# Fitting a nanobody to an archaeal thioredoxin-like protein

A tryptophan, with its broad, flat ring, sits on one helix of a thioredoxin-like fold domain-containing protein from Aeropyrum. Arginines and aliphatic residues surround it. What should a nanobody set against such a surface?

The target sequence: MVEATIYVGIDWRGRLAERVVREAAAILAREYGVPLEVSVVEIPSDSRESESRGLPVLMVDGIVVAEGRVPSIEEVVDGVFKMLEAARGVGPAGFPVFDDGVWDVVEEAIA

The starting nanobody: EVQLVESGGGLVQAGGSLRLSCVASGIISKYDAMAWYRQPPGNERDWVATIAYKITLYADSVKGRFTVSRDNAKNTLYLQMNSLEPEDTATYYCWDDKNDIWGQGTLVTVSS

Here is the predicted structure of the unmutated complex.
Amino acid sequence: MVEATIYVGIDWRGRLAERVVREAAAILAREYGVPLEVSVVEIPSDSRESESRGLPVLMVDGIVVAEGRVPSIEEVVDGVFKMLEAARGVGPAGFPVFDDGVWDVVEEAIA
Amino acid sequence: EVQLVESGGGLVQAGGSLRLSCVASGIISKYDAMAWYRQPPGNERDWVATIAYKITLYADSVKGRFTVSRDNAKNTLYLQMNSLEPEDTATYYCWDDKNDIWGQGTLVTVSS
């Protein structure tokens, strides 16, 4: 099972990063049947700029996928498929690409 | 190079509403995190709201009154501000997390 570990501070970047990784896990399970174990490590950092620049950090099976910024859902999904291909010894060609849909809807306004 | 331009600020009475816009000059993915900050007179910039994909986050002081949204076809980020209070008076900035870029700001003044 692929594991994603997200290291977060106590700011909006950390909160967003956790939600992005969890949404990516839901997409992986729902759309591709791929389970992703999510671990969140909260670092008690209230320093603004220099601590935030080092966090959040996303690791997928121990490989850094993104650091110093909020990872995108695309980056989480790509990172997981790269680890799955590496475990099988097969090249990464042909991985799914997200379509542009109606994903721009304001979630709170439309619920 | 991406540039961000805010607009929609102005003078409004307490209890009123404004809609701010932030137009990007380059392509910004709907998956990239974008945020609104505000800087009250004589104070530091404070985070207000953030959007990435379908995920939105709000500072406690604006929850239920402000709504962040984006229109990717127009490369535009919005902030709908309702039930404005004098404490919302500030210069509002949009910010692109991926590129670490700020807009020039737009002034909102809420009179009591």

All structures and outcomes here come from prediction, and none has been measured in an experiment. Residues are numbered sequentially along each chain, without an antibody numbering scheme.

At the start, nanobody residues including Y37, W47, T50 and W95 gather around the target's W12. CDR2 lies along the target's R15, L16, R19 and V20 and reaches its I73, while D97 in CDR3 pairs with the target's R13. Each step mutates the incumbent, the best design so far, and is compared with it.

## 1. Y31K, A52V and W95Y

What happens when Y31K, A52V and W95Y alter all three CDRs at once? Predicted affinity increases, and this design becomes the incumbent.

K31 keeps the tyrosine's contact with the target's E74, a suitable neighbor for lysine, but leaves I73. V52 still meets L16. Y95 trades the tryptophan's contacts with W12 and R13 for a hydrogen bond to R13. The nanobody also shifts: its A33 reaches W12, its Y53 hydrogen-bonds to the backbone of I73, and its D97 loses a bond to the backbone of V70. This step alone cannot divide the credit.

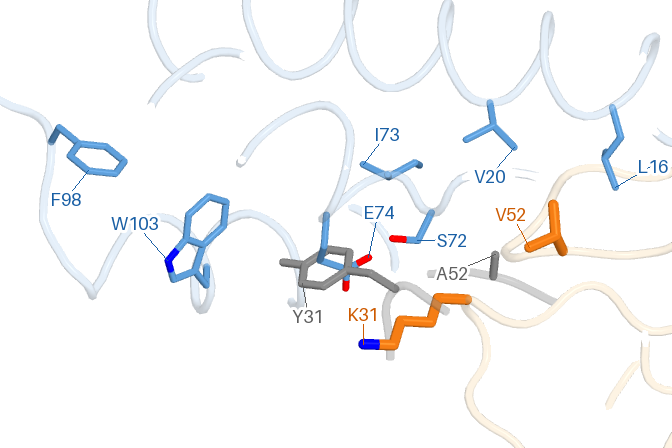
Y31K and A52V near the target's L16, I73 and E74, with old side chains gray, new ones orange and target residues blue. The close-ups each come from a single predicted structure, whose polar contacts are dashed; the description keeps to bonds found in a majority of the models.

## 2. V52A

What does V52A, a return to alanine in CDR2, do? The design is predicted to bind far better and takes over as incumbent.

Both side chains touch the target's L16, so the contacts alone do not explain the gain. Branched valine may crowd a space that fits a single methyl group. The earlier improvement therefore probably came from Y31K, W95Y or both.

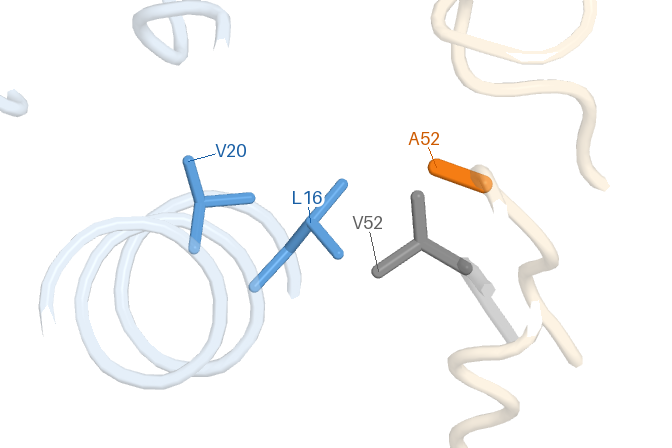
V52A beside the target's L16 and V20.

## 3. N99R

Does N99R, adding a positive charge to CDR3, matter? Predicted affinity is essentially unchanged, and the incumbent stays.

Neither asparagine nor arginine keeps hold of the target, so the new charge apparently has no partner.

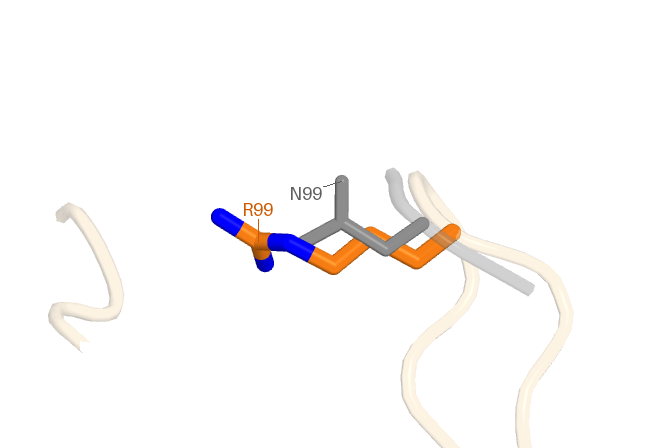
N99R, with no target residue close enough to be drawn.

## 4. Y53W, I55L and T56I

How does CDR2 take Y53W, I55L and T56I together? The variant is far inferior by the score and is set aside.

Y53 lies against the target's V20, I73 and I110. Tryptophan keeps I73 and reaches E23, but gives up the others and the backbone hydrogen bond. L55 retains isoleucine's partners, I56 makes a backbone bond to R19, and the nanobody's A52 loses L16. The larger ring is a plausible cause, though it is not tested alone.

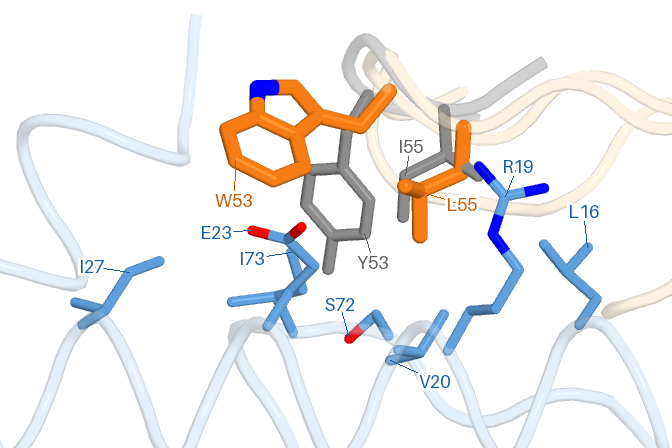
Y53W and I55L among the target's L16, R19, V20, E23 and I73.

## 5. A33P and D100G

What about A33P in CDR1 with D100G in CDR3? The predicted effect is positive, and both mutations are carried forward.

Alanine touches the target's W12, whereas proline touches both W12 and L16. Its compact nonpolar ring suits these neighbors and may stiffen the loop. Position 100 has no lasting contact before or after. Proline is the more visible explanation, but glycine could contribute indirectly.

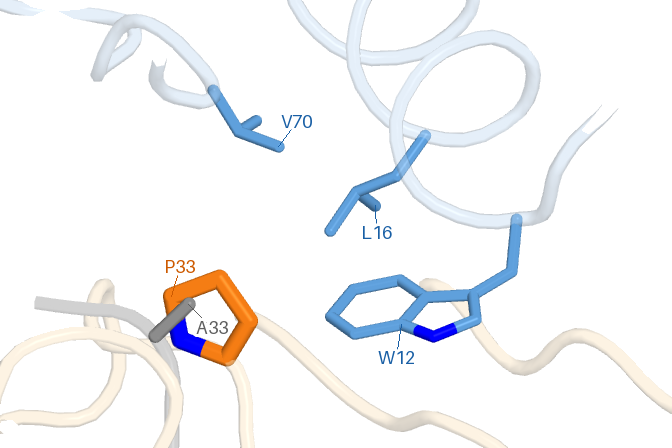
A33P beside the target's W12, L16 and V70.

## 6. L57N

Can L57N put a polar side chain of similar size into CDR2? Predicted affinity drops sharply, so leucine stays.

L57 rests against the target's R15 and L16. With asparagine, the nanobody cannot be placed reliably at all. An amide is probably a poor cover for a leucine and the hydrocarbon stem of an arginine.

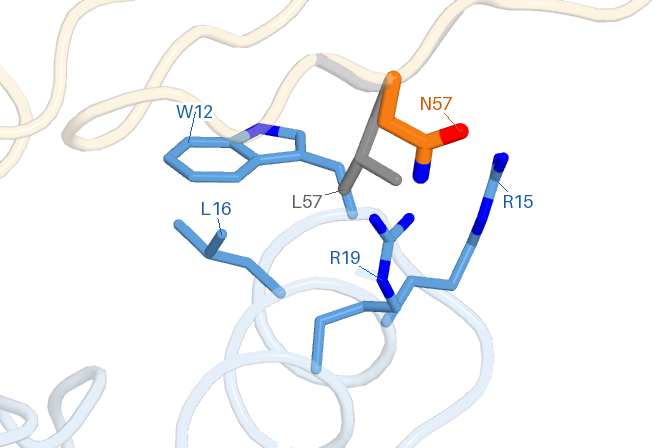
L57N laid onto the earlier design's pose, near the target's W12, R15, L16 and R19.

## 7. Y53R

What follows from Y53R, near the target's acidic residues? The variant is predicted to bind far worse and is not kept.

Arginine forms salt bridges with the target's E74, D104 and E107, and the nanobody's K30 also pairs with D104. But tyrosine's contacts with I73 and I110 vanish, along with its backbone hydrogen bond. Exposed charge pairs compete with water, and they seem not to repay the loss of a fitted ring.

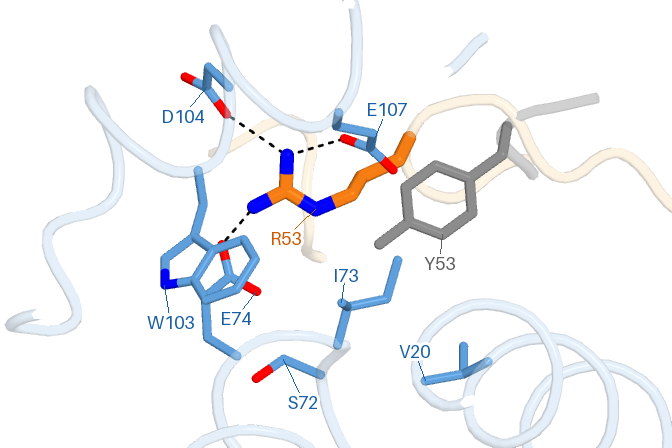
Y53R near the target's I73, E74, D104 and E107.

## 8. T50I, K54Q and I55Y

How do T50I, K54Q and I55Y fare in CDR2? Their predicted effect is strongly negative, and the incumbent stands.

In the incumbent, T50 meets the target's W12, K54 meets A111, and I55 spans L16, R19 and V20. The variant has no dependable placement. Extra bulk at 50 or 55 may obstruct the fit, but the mutations cannot be separated.

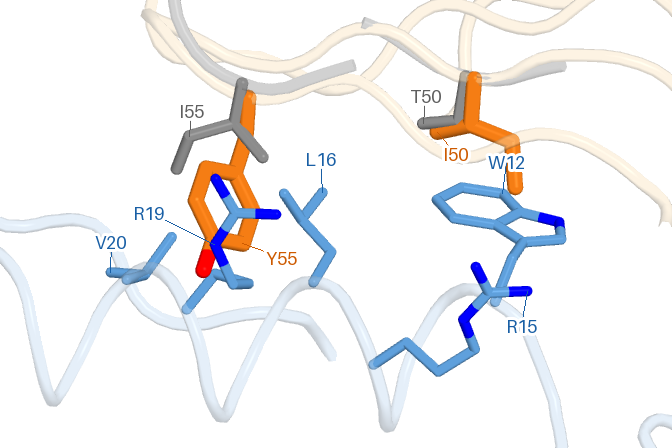
I55Y and T50I laid onto the earlier design's pose, near the target's W12, L16, R19 and V20.

## 9. K30H, Y53N and K54L

Where does K30H in CDR1 lead, combined with Y53N and K54L? Predicted affinity is much lower, and none is retained.

K30 only grazes the target's E107 and A111, while Y53 holds I73 and I110, and K54 touches A111. None of the replacements maintains a contact. Losing the tyrosine may matter most, since it had the most to give up.

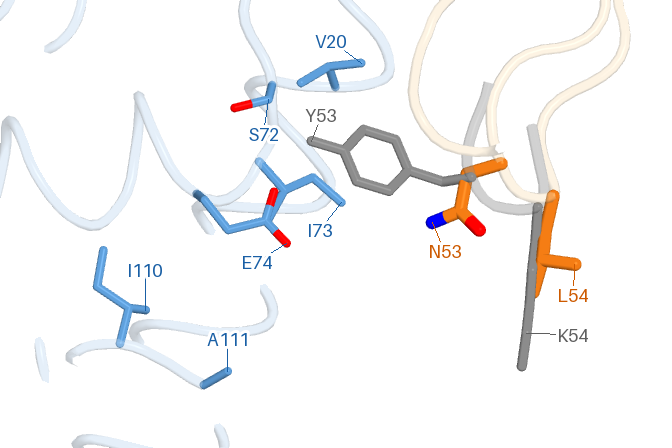
Y53N and K54L near the target's I73, I110 and A111.

## 10. Y53A, L57M and Y58S

What comes of Y53A, L57M and Y58S? By the score, the result is far inferior to the incumbent, which remains.

The nanobody shifts position. Methionine preserves leucine's contacts with the target's R15 and L16 and adds W12. However, A53 touches E107 in place of I73 and I110, and S58 merely brushes R15, where Y58 made a backbone hydrogen bond. Methionine's own effect is hidden among these losses.

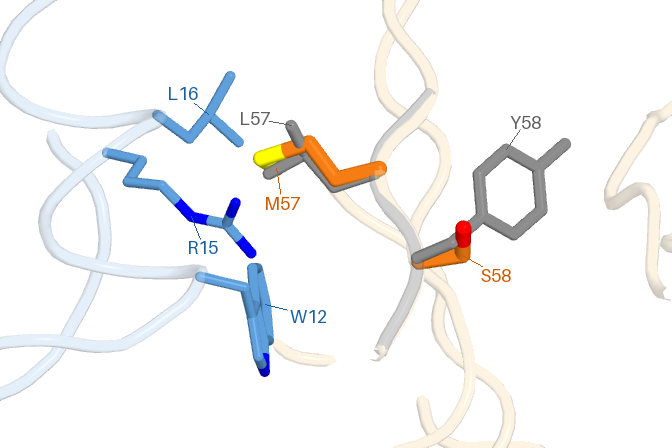
L57M and Y58S near the target's W12, R15 and L16, with the old binder laid onto the new pose.

## 11. Y53K, I55L and L57F

Suppose Y53K, I55L and L57F arrive together: what then? Predicted affinity decreases steeply, and the variant is dropped.

The original residues cover the target from R15 and L16 across to I73 and I110. With all of them replaced, no trustworthy arrangement emerges. Lysine removes a ring and phenylalanine adds one elsewhere, and either could spoil the fit.

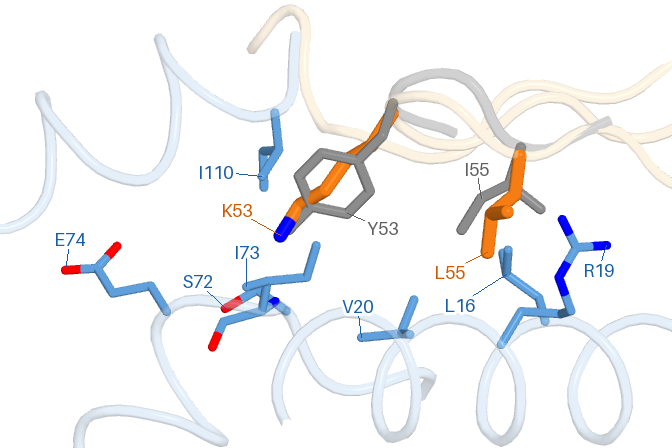
Y53K and I55L laid onto the earlier design's pose, near the target's L16, V20, I73 and I110.

## 12. L57V and D97E

How do the conservative mutations L57V and D97E compare? They are predicted to bind far worse as a pair, so the incumbent holds.

The docking becomes uncertain. Valine may be too short to cover the target's R15 and L16. Glutamate keeps the charge but may misplace it, since D97 both touches W12 and forms a salt bridge with R13. Either could be responsible.

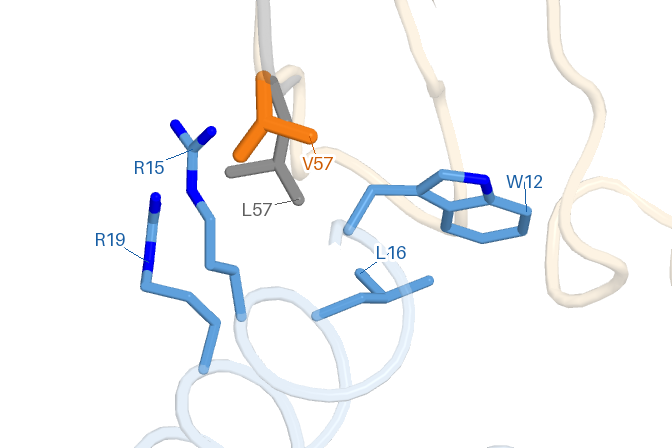
L57V laid onto the earlier design's pose, near the target's R15 and L16.

## 13. A52G

What does removing one methyl group with A52G do? The predicted effect is large and negative, and alanine is kept.

Glycine scarcely reaches the target's L16. The nanobody's I55 also loses L16, K54 loses A111, and Y53 loses its backbone bond to I73, despite new contacts elsewhere. With valine seemingly too large and glycine too small or flexible, alanine appears to seat the whole loop.

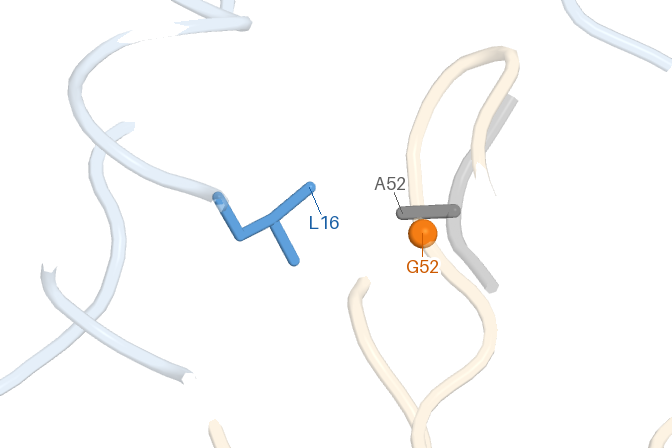
A52G beside the target's L16.

## 14. P33M

How does a longer side chain, P33M, do in CDR1? Predicted affinity is lower, and proline stays.

Methionine keeps the target's W12 and L16 and adds V70, so the contacts do not account for the decline. Proline's compact rigidity may be worth more than extra reach.

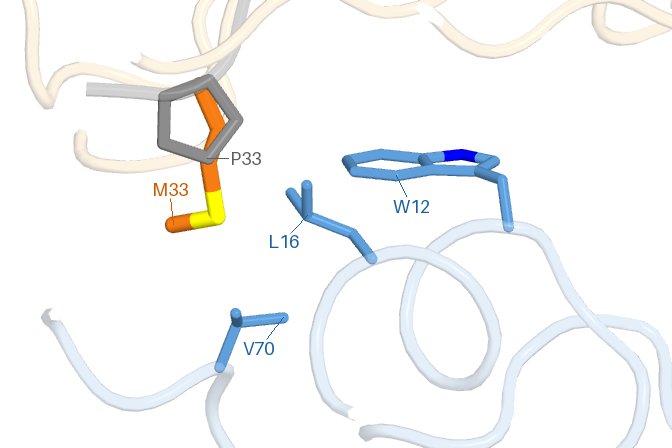
P33M beside the target's W12, L16 and V70.

## 15. Y53S, T56R and Y58L

What do Y53S, T56R and Y58L bring to CDR2? The design is far inferior by the score and goes no further.

Serine abandons the target's I73 and I110, R56 loses threonine's faint touch on R19, and the nanobody's K54 leaves A111. L58 keeps the backbone bond to R15, which needs no particular side chain. Suspicion again falls on position 53, without proof.

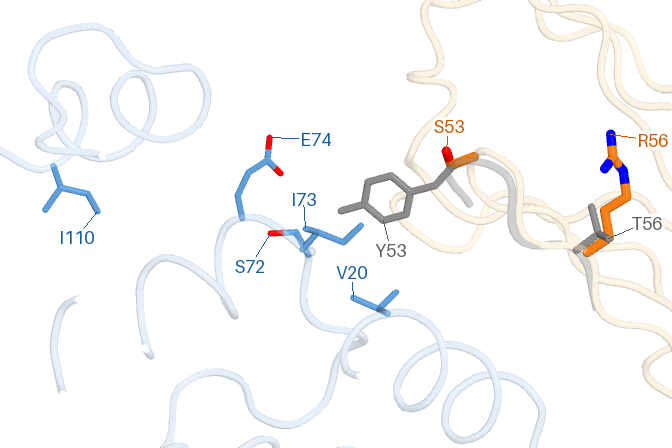
Y53S and T56R, with the target's V20, I73 and I110.

## 16. P33F, L57R and D97Y

What is the effect of P33F, L57R and D97Y? Predicted affinity falls a long way, leaving the incumbent in place.

No convincing complex is found. Large rings replace small residues beside the target's W12, the charge that paired with R13 disappears, and an arginine arrives next to R15. Crowding and repulsion are both plausible.

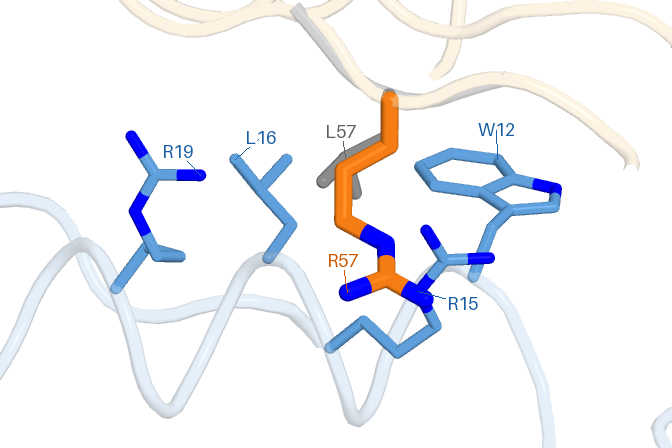
L57R laid onto the earlier design's pose, near the target's W12, R15 and L16.

## 17. L57G

What if L57G removes that side chain altogether? The nanobody is predicted to bind far worse, and the mutation is discarded.

Nothing remains at this position to cover the target's R15 and L16, and the placement is again unreliable. Together with L57N, this suggests a need for nonpolar bulk.

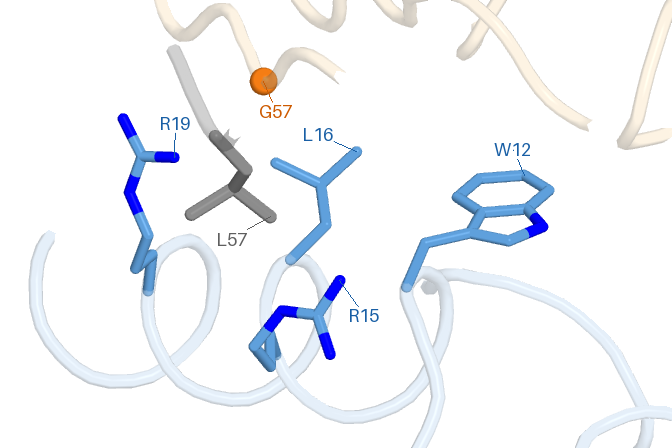
L57G laid onto the earlier design's pose, near the target's R15 and L16.

## 18. T50A and T56M

How do T50A and T56M play out in CDR2? Predicted affinity decreases, and neither is adopted.

A50 still touches the target's W12, while M56 loses the marginal contact with R19. Some contacts appear elsewhere, but the nanobody's P33 leaves W12 and L16, and Y53 loses its backbone bond. The pair seems to unsettle its neighbors.

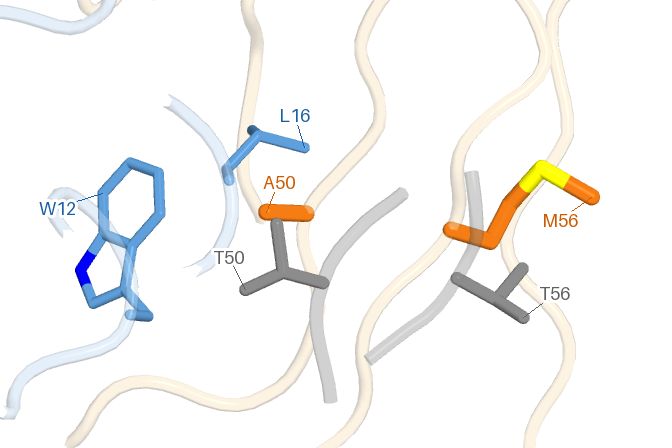
T50A and T56M, with the target's W12 and L16.

## What this target wants

The best design is the incumbent from step 5, carrying Y31K, A33P, W95Y and D100G. It is predicted to bind far better than the start, and its interface is modelled with confidence.

Its sequence: EVQLVESGGGLVQAGGSLRLSCVASGIISKKDPMAWYRQPPGNERDWVATIAYKITLYADSVKGRFTVSRDNAKNTLYLQMNSLEPEDTATYYCYDDKNGIWGQGTLVTVSS

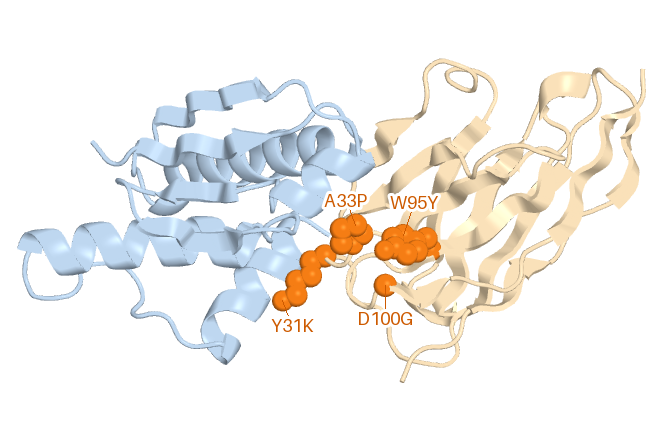
The final complex, with the target pale blue, the nanobody pale orange and side chains that differ from the start as orange spheres.

The predictions favor a close enclosure of the target's W12 by the nanobody's P33, Y37, W47, T50 and D97, with Y37 supplying a hydrogen bond and D97 a salt bridge to R13. Along the same helix they favor nonpolar side chains of well-matched size: alanine at 52 against L16, leucine at 57 across R15 and L16, and isoleucine at 55 over L16, R19 and V20. At 53 they favor tyrosine, which lies against I73 and I110 and bonds to the backbone of I73.

Single mutations support the choices at 52, 53 and 57, and proline over methionine at 33. Positions 50, 55 and 97 change only in combinations, so their preferences are less certain.

The predictions argue against enlarging or removing the methyl at 52, putting a polar or tiny residue at 57, and trading the ring at 53 for salt bridges. Additional contacts alone do not raise predicted affinity on this surface, where fit appears to count for more.